# Substitutions in a nanobody facing the Sphingomonas DUF1579 domain-containing protein

The most distinctive residue of this site is an aspartate on a strand, a negative charge among largely nonpolar neighbours. It belongs to a DUF1579 domain-containing protein from Sphingomonas, and the binder is a nanobody. Each effect below is derived from how a structure prediction model rates the interface. The structures are computed too, and nothing here is measured.

Target sequence: MIRPTLRLALLPAALALAAAAHPPEIEQQLAFLAGDWTMAGKESQYRDNCTWFDDRSFIVCDTTDGRPGGHHSVAVLGWSKADGHFTYQQYDNSGRSRTERCYPNDRKGITCLGSLKTDEGFVETRSHIWPTPTGLGISQDRATNGGAFKEVGRVDYIRRR

Starting nanobody sequence: EVQLVESGGGLVQAGGSLRLSCAASGFTIEYNAMTWYRQAPGKEREWVAAIDFGGKTTYADSVKGRFTISRDNSKNTVYLQMNSLKPEDTAVYYCNVFLRESIFLGFDYWGQGTQVTVSS

The two are predicted to dock like this:
């Protein structure tokens, strides 16, 4: 039998050419997020403009609520080699920041894990985002003070024209 | 659970005053923009006033100089002081917050509303 290890030696060299040291599927796992989005039924108010940065290394999203005093934020979603998962990092115009850990989900999207401190206690969040035939599906579950997760909301995004 | 509960509405004669309150729970008002809206019968809901996290206030032209939005962070409560009331101010008044909870996910939360009726 010819030694498959000679082909494997070529494969290590090819694997060493993995650019930017990110996982081979990074573009596939995040590609569905790229776009200029709005919330179905509220197109005049909400915009999420998500673009690739640095030749598809990261996605950067600019979020706007167009109402007076409305929300505005910038977020980065990318792979963390040190942590072994995607991270979501956001800063907004109210002086808040947040970081979430994100993982691929079974709907060809991502699920991000976060937490909130409220006047009623500690809340854990799971935010699910997935591609749909018309855009994006987005839902969140919450668990308060270590309780059971319950879905608290669902929205649909469509591409801005 | 995020909740907003408005109170302080009622019947008042033109030229009178009312103070509306919005008690918030499930989040901290200090770090959020808080907004008052109103809806008159047969009309679309309209924006009235906002106060941002830095305390900057903005007002619709129709209420400037008559209405004042304020907040008390220790009570987690937002106020709308309404002076020199006119019959045109008759509406249900709603408190609102937009909370950006996670990636791509934000929700408007609304109170049940409080009726303000201004008689001529």
């Amino acid at each position: 039998m010819i030694r498959p290890t000679l082909r494997l030696a070529l494969l290590p060299a090819a694997l060493a050419l993995a650019a930017a040291a990110h996982p081979p599927e990074i573009e596939q796992q995040l590609a569905f997020l790229a776009g200029d989005w709005t919330m179905a039924g509220k197109e005049s108010q909400y915009r999420d403009n998500c673009t690739w940065f640095d030749d598809r290394s990261f996605i950067v999203c600019d979020t706007t609520d167009g109402r007076p005093g409305g929300h505005h934020s910038v977020a980065v979603l990318g792979w963390s080699k040190a942590d072994g998962h995607f991270t979501y990092q956001q800063y907004d115009n109210s002086g808040r920041s947040r970081t979430e850990r994100c993982y691929p989900n079974d709907r060809k999207g991502i699920t991000c894990l976060g937490s909130l401190k409220t006047d009623e206690g500690f809340v854990e969040t799971r935010s699910h985002i997935w591609p749909t035939p018309t855009g994006l599906g987005i839902s969140q579950d919450r668990a308060t003070n270590g309780g059971a997760f319950k879905e608290v909301g669902r929205v649909d995004y469509i591409r801005r024209r | 659970e995020v909740q907003l509960v408005e109170s302080g509405g009622g019947l008042v004669q033109a030229g009178g005053s009312l103070r509306l309150s919005c008690a918030a729970s499930g989040f901290t008002i200090e770090y959020n923009a808080m907004t008052w809206y109103r809806q008159a019968p047969g009309k679309e809901r309209e924006w009235v006033a906002a106060i941002d996290f830095g305390g900057k206030t903005t007002y619709a032209d129709s209420v400037k100089g008559r209405f004042t939005i304020s907040r008390d962070n220790s009570k987690n409560t937002v106020y709308l002081q309404m002076n020199s009331l006119k019959p045109e101010d008759t509406a249900v008044y709603y408190c609102n917050v937009f909370l950006r909870e996670s990636i791509f996910l934000g929700f408007d939360y609304w109170g049940q509303g409080t009726q303000v009726t201004v008689s001529s």

Numbering is sequential along each chain. The aspartate is target Asp48, and in the starting model it forms a salt bridge with binder Arg100. Nearby, binder Phe104 packs against target Leu33, Cys50, Cys61, Ile129 and Ile138. Both binder residues lie in CDR3, which supplies most of the contacts. CDR1 and CDR2 reach the loops around target Pro68 and Asn93. This starting design is the first baseline.

## Round 1: I103L + F104G

Both substitutions fall in CDR3, and together they are predicted to be neutral, so the baseline stays. Ile103 packs on target Tyr88 and Ile129; Leu103 keeps both and adds Cys112. Phe104 fills the nonpolar pocket, whereas Gly104, with no side chain, makes only faint contacts there. The contacts do not explain why so large a loss costs so little.

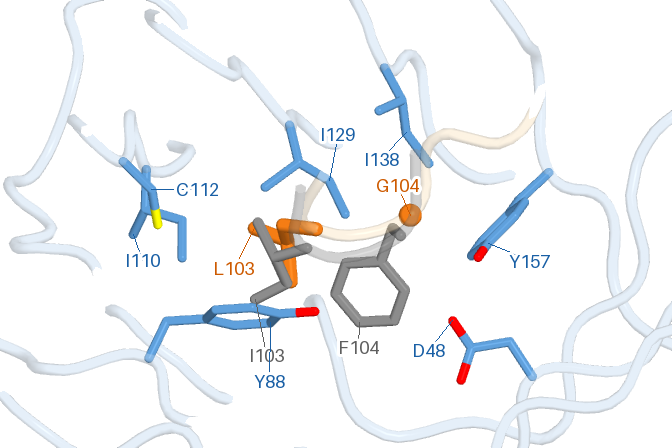
Close-up of I103L and F104G near target Asp48, Tyr88, Cys112, Ile129 and Ile138, with the old side chains gray, the new ones orange and the target's residues blue. Throughout, dashed lines are the polar contacts of just the one model drawn; only those that persist from model to model count as bonds in the text.

## Round 2: L105Q

This single CDR3 substitution is predicted to be deleterious, and the baseline is unchanged. Leu105 packs on target Ile138 and Gln140, but the model cannot place Gln105 reliably. A likely reason is that a polar amide suits the surface beside Ile138 less well than a nonpolar chain.

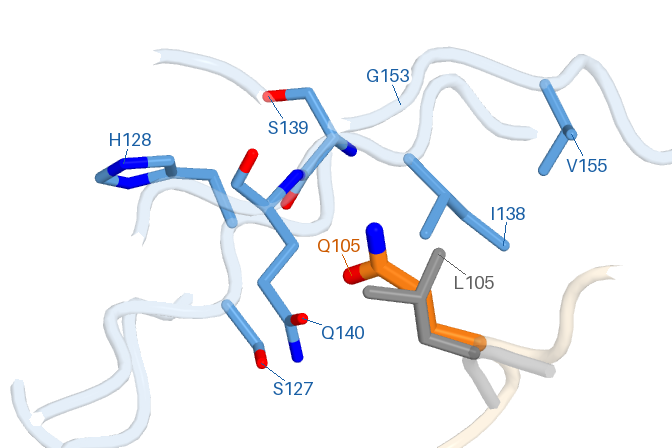
Close-up of L105Q near target Ser127, Ile138, Gln140 and Val155.

## Round 3: L105E

The predicted effect is again negative, and the baseline stays. The same leucine contacts with target Ile138 and Gln140 are at stake, and the position of Glu105 is uncertain in the model. Here a negative charge replaces a nonpolar side chain, which probably fits poorly beside Ile138.

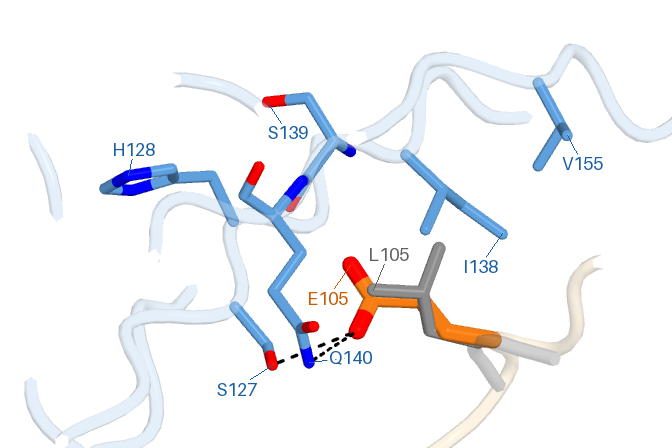
Close-up of L105E near target Ser127, Ile138, Gln140 and Val155.

## Round 4: T58Y

The modelled interaction gets stronger with this CDR2 substitution, which becomes the new baseline. Thr58 has no steady contact with the target, while Tyr58 packs on target Pro68 and Gly69. As the only change, it can take the credit: a larger, aromatic side chain probably covers surface that threonine leaves bare.

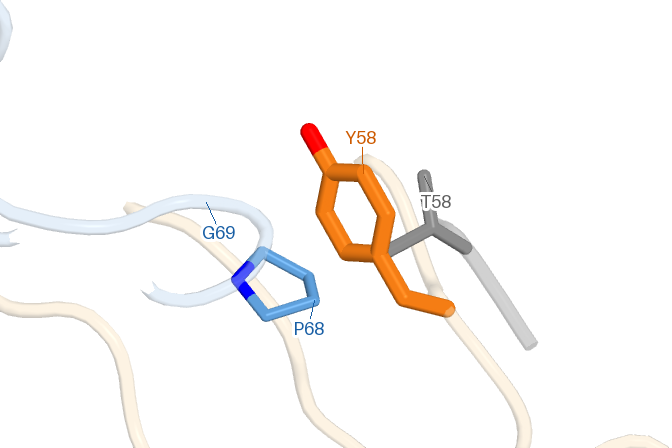
Close-up of T58Y near target Pro68 and Gly69.

## Round 5: T35H + L105V

Made together in CDR1 and CDR3, these substitutions are predicted to be beneficial and are carried forward. Thr35 lacks a steady contact, whereas His35 packs on target Arg67. Val105 still packs on Ile138 and Gln140, and also meets Ser127. Elsewhere, binder Asn96 gains a hydrogen bond to Arg67. The added contact from His35 may help, but the pair cannot be separated.

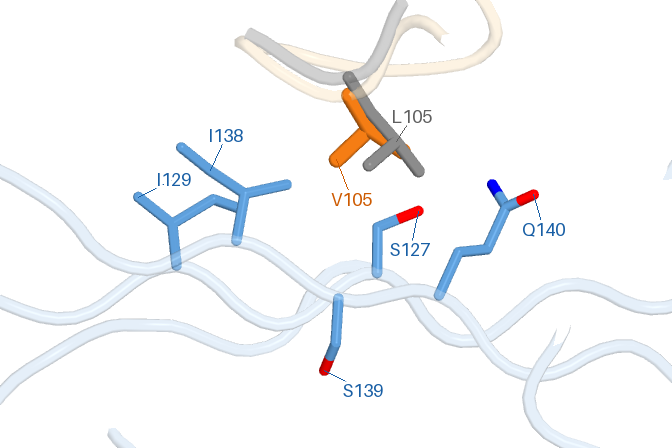
Close-up of L105V near target Ser127, Ile129, Ile138 and Gln140.

## Round 6: F53I + G106N

The predicted effect of this CDR2 and CDR3 pair is neutral, so the baseline holds. Ile53 packs on target Asn93 and Ser94, just as Phe53 does. Gly106 makes only slight contact, while Asn106 packs on Met39 and Tyr46 and hydrogen-bonds to Tyr46 and Tyr157. Against those gains, binder Glu101 loses its salt bridge with Arg98, which may offset them.

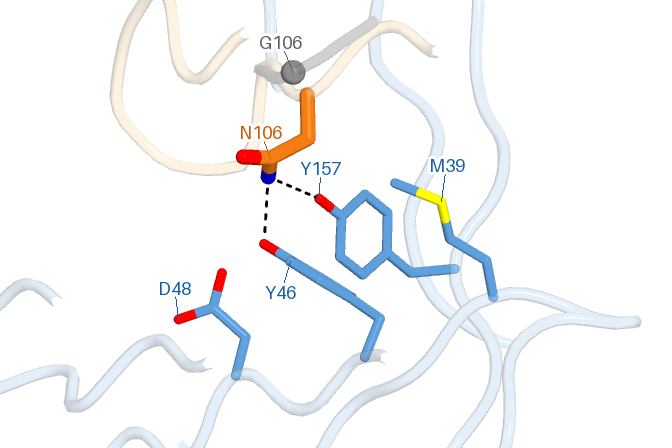
Close-up of G106N near target Met39, Tyr46, Asp48 and Tyr157.

## Round 7: N96R + F104Y

This CDR3 pair is predicted to be strongly deleterious, and it is not kept. Asn96 hydrogen-bonds to target Arg67; Phe104 packs in the pocket formed by residues such as Leu33, Cys50, Ile129 and Ile138. Neither replacement is placed with confidence. Arg96 brings a second positive charge towards Arg67, a plausible source of repulsion, though the share owed to Tyr104 remains unknown.

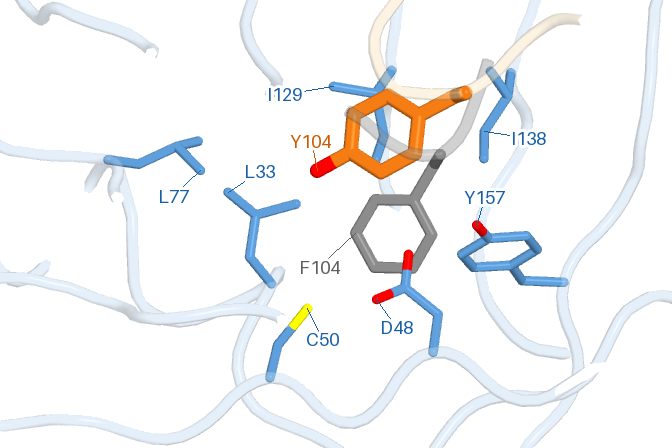
Close-up of F104Y near target Leu33, Asp48, Cys50, Ile129, Ile138 and Tyr157.

## Round 8: H35V + F107V

The modelled interaction gets weaker, and the baseline remains. His35 packs on target Arg67, but Val35 has no steady contact. In CDR3, Phe107 packs on Gln140, Gly153, Arg154 and Val155, while Val107 only grazes Gly153 and Val155. Valine is smaller than either residue it replaces, which probably leaves less surface against the target.

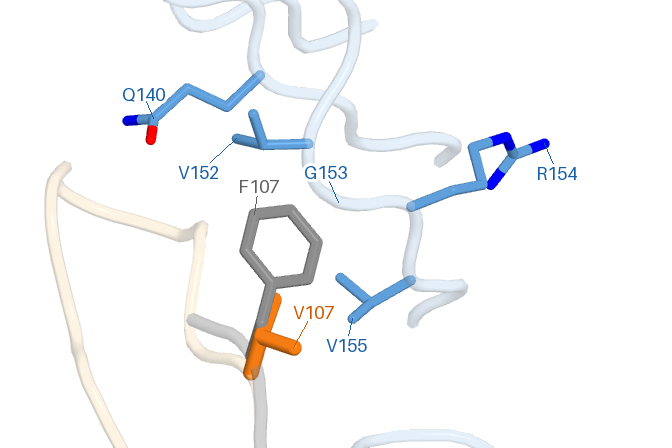
Close-up of F107V near target Gln140, Val152, Gly153, Arg154 and Val155.

## Round 9: Y31F + Y58L

Together, these CDR1 and CDR2 substitutions are predicted to be deleterious, leaving the baseline as it was. Phe31 keeps the backbone hydrogen bond to target Ser94 and the packing on Arg96, but no longer packs on Ser94. Leu58 stays on Pro68 and gives up Gly69. Losing the aromatic ring at position 58 may contribute, although the two changes are not separated.

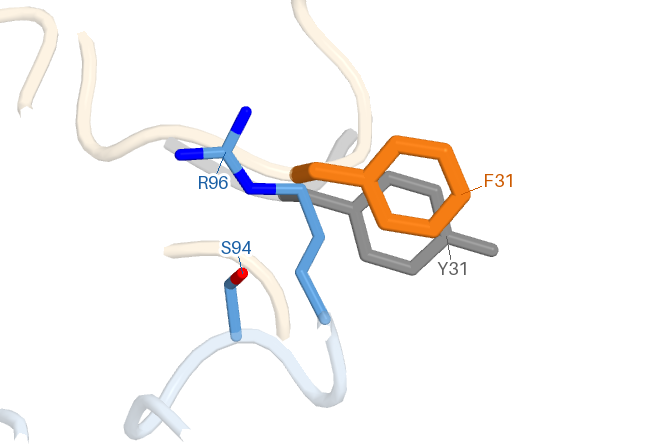
Close-up of Y31F near target Ser94 and Arg96.

## Round 10: G26L + Y31D

This CDR1 pair is predicted to be neutral and is not carried forward. Gly26 offers a backbone hydrogen bond to target Asp119; Leu26 instead packs on Glu120. Asp31 keeps the backbone hydrogen bond to Ser94 but loses the tyrosine's packing on Ser94 and Arg96. Contacts are both gained and lost, and they do not show clearly why the balance is even.

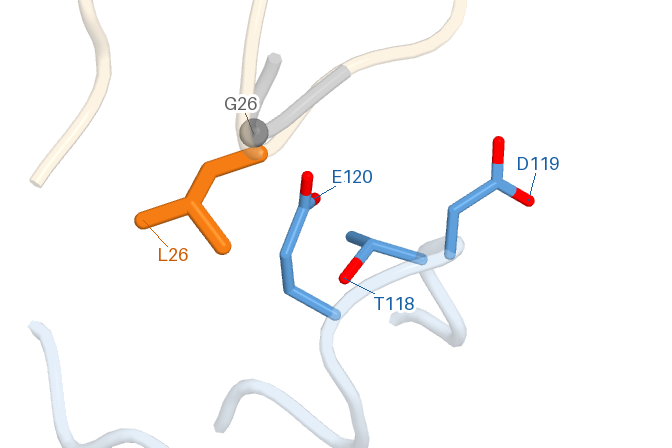
Close-up of G26L near target Thr118, Asp119 and Glu120.

## Round 11: A50G + F53L

The predicted effect of these two CDR2 substitutions is negative, and the baseline stands. Ala50 lightly touches target Pro68, a contact Gly50 does not hold. Leu53 packs on Asn93 and Ser94, the same residues that Phe53 meets. So small a change in contacts does not explain the result.

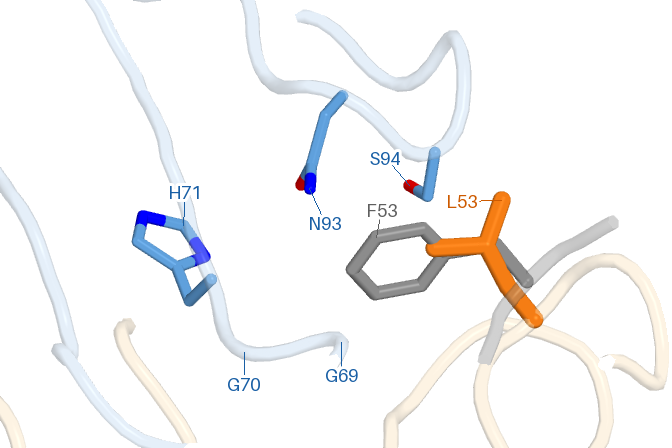
Close-up of F53L near target Gly69, Gly70, His71, Asn93 and Ser94.

## Round 12: Y58G + N96W

Made together in CDR2 and CDR3, these are predicted to be strongly deleterious, and the baseline is retained. Gly58 gives up the tyrosine's packing on target Pro68 and Gly69. Trp96 packs on Arg67 where Asn96 hydrogen-bonds to it, and binder His35 loses its own packing on Arg67. The missing side chain at position 58 is one probable cost; tryptophan's bulk may be another.

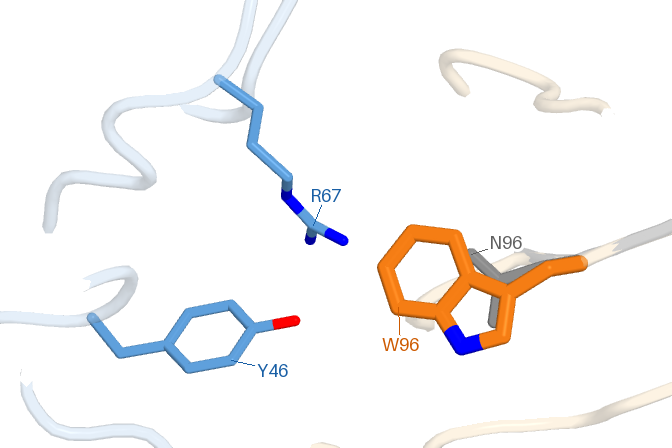
Close-up of N96W near target Tyr46 and Arg67.

## Round 13: Y31H + F107L

The pair, in CDR1 and CDR3, is predicted to be beneficial and becomes the new baseline. His31 still packs on target Arg96 but drops both contacts with Ser94. Leu107 packs on Val152 and Gly153, in place of the broader set met by Phe107. Binder Arg100 also loses its salt bridge with Asp48. New backbone hydrogen bonds appear in CDR1, yet the contacts as a whole do not account for the gain.

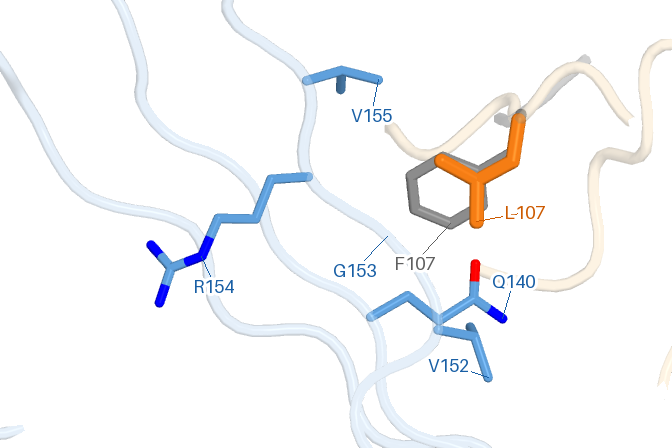
Close-up of F107L near target Gln140, Val152, Gly153, Arg154 and Val155.

## Round 14: N32H + S102N

With this CDR1 and CDR3 pair the modelled interaction gets stronger, and both substitutions are carried forward. His32, like Asn32, makes only marginal contact with target Arg96. Ser102 hydrogen-bonds to Glu100 and Ser127, whereas Asn102 hydrogen-bonds to Glu100, Thr125 and Gln140 and packs on Thr125. The larger polar side chain probably suits these polar neighbours, though its effect is not isolated. Binder Arg100 also regains its salt bridge with Asp48.

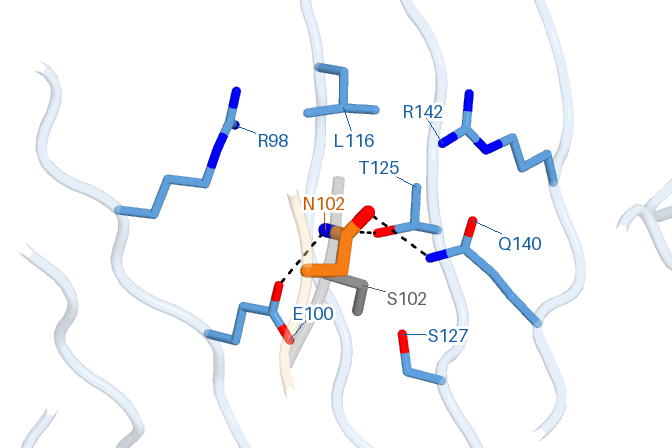
Close-up of S102N near target Glu100, Thr125, Ser127 and Gln140.

## Round 15: G26E + A33F

These CDR1 substitutions are together predicted to be strongly deleterious, so the baseline does not change. Glu26 hydrogen-bonds to target Thr144 and, through its backbone, to Glu120 and Arg142. Phe33 packs on Gly69, as Ala33 does, and adds Gly70, His71 and Asn93. The contacts grow, so they do not explain the loss. One possible cause is the negative charge of Glu26 close to Asp119 and Glu120.

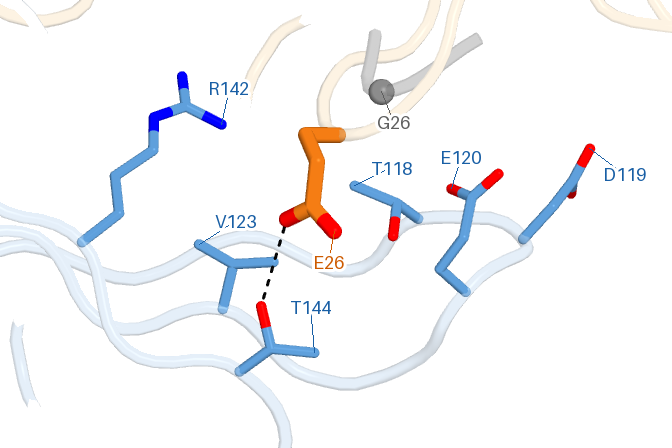
Close-up of G26E near target Asp119, Glu120, Arg142 and Thr144.

## Round 16: F98N + D108L

The predicted effect of this CDR3 pair is strongly negative, and the baseline stays in place. Phe98 packs on target Met39, Lys42, Tyr46 and Asp65; Asn98 keeps only Asp65, through a hydrogen bond. Asp108 has a salt bridge with Lys42, which Leu108 replaces with packing on Met39, Lys42 and Tyr46. Binder Arg100 also loses its salt bridge with Asp48. The loss of charge pairing is a likely factor.

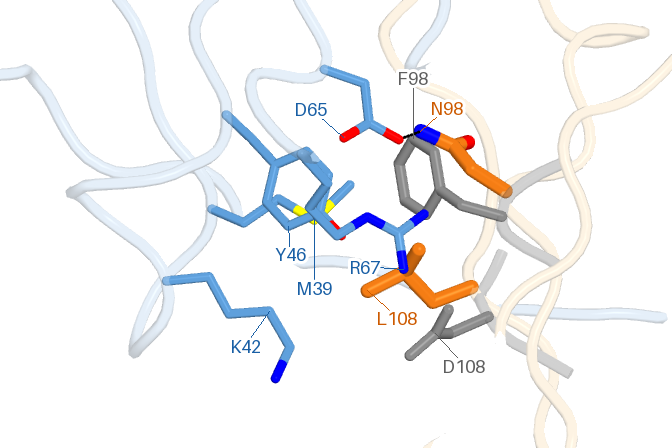
Close-up of F98N and D108L near target Met39, Lys42, Tyr46 and Asp65.

## Round 17: H35T + I103R

This CDR1 and CDR3 pair is predicted to be strongly deleterious and is not kept. His35 packs on target Arg67, and Ile103 packs on Tyr88, Cys112 and Ile129. Neither Thr35 nor Arg103 is positioned with confidence. A positive charge probably sits badly against the largely nonpolar surface that isoleucine covers.

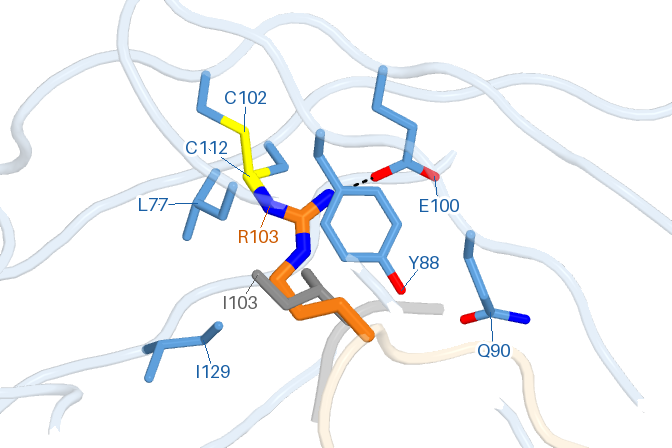
Close-up of I103R near target Tyr88, Cys112 and Ile129.

## Final design

The best design overall is the baseline set in round 14. It carries T58Y, T35H, L105V, Y31H, F107L, N32H and S102N, and its predicted improvement over the start is large.

Final nanobody sequence: EVQLVESGGGLVQAGGSLRLSCAASGFTIEHHAMHWYRQAPGKEREWVAAIDFGGKTYYADSVKGRFTISRDNSKNTVYLQMNSLKPEDTAVYYCNVFLRENIFVGLDYWGQGTQVTVSS

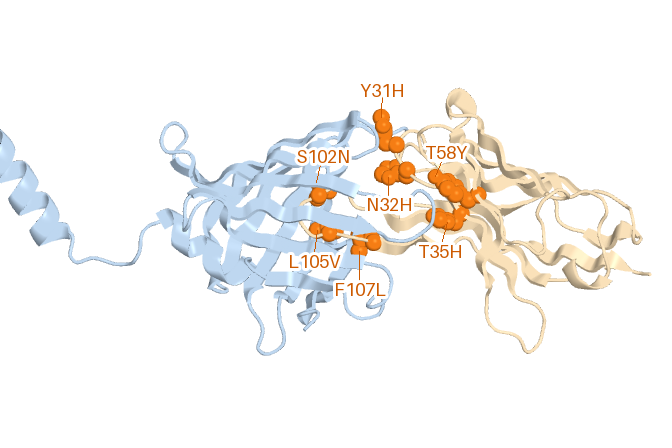
The whole final complex, with the target pale blue, the binder pale orange and the side chains that differ from the start shown as orange spheres.

## What this target wants from a binder

The predictions favor a CDR3 that combines nonpolar packing with matched charges. Position 105 gives the clearest lesson: leucine and valine both serve beside target Ile138, while glutamine and glutamate, each tested alone, are unfavorable. Isoleucine or leucine suits position 103, and arginine there is best avoided. Phenylalanine at 104 fills the pocket, but the neutral round with glycine leaves its importance in doubt. At 107 leucine appears in a favorable pair and valine in an unfavorable one.

Around the pocket, Arg100 pairs with target Asp48 and Glu101 with Arg96 and Arg98 in the final model, though neither was varied. Asn102 suits the polar patch at Glu100, Thr125 and Gln140. Phe98 and Asp108 are worth keeping together near Lys42, since losing both is costly.

On the loops, tyrosine at 58 is the best-supported choice, covering Pro68 and Gly69. Around Arg67, the predictions favor histidine at 35 and asparagine at 96, and give no support to arginine or tryptophan at 96. Position 31 is less settled: histidine, aspartate and phenylalanine fare differently, always with a partner. Near Asp119 and Glu120, an added negative charge at 26 looks risky, though it too was tested only in a pair.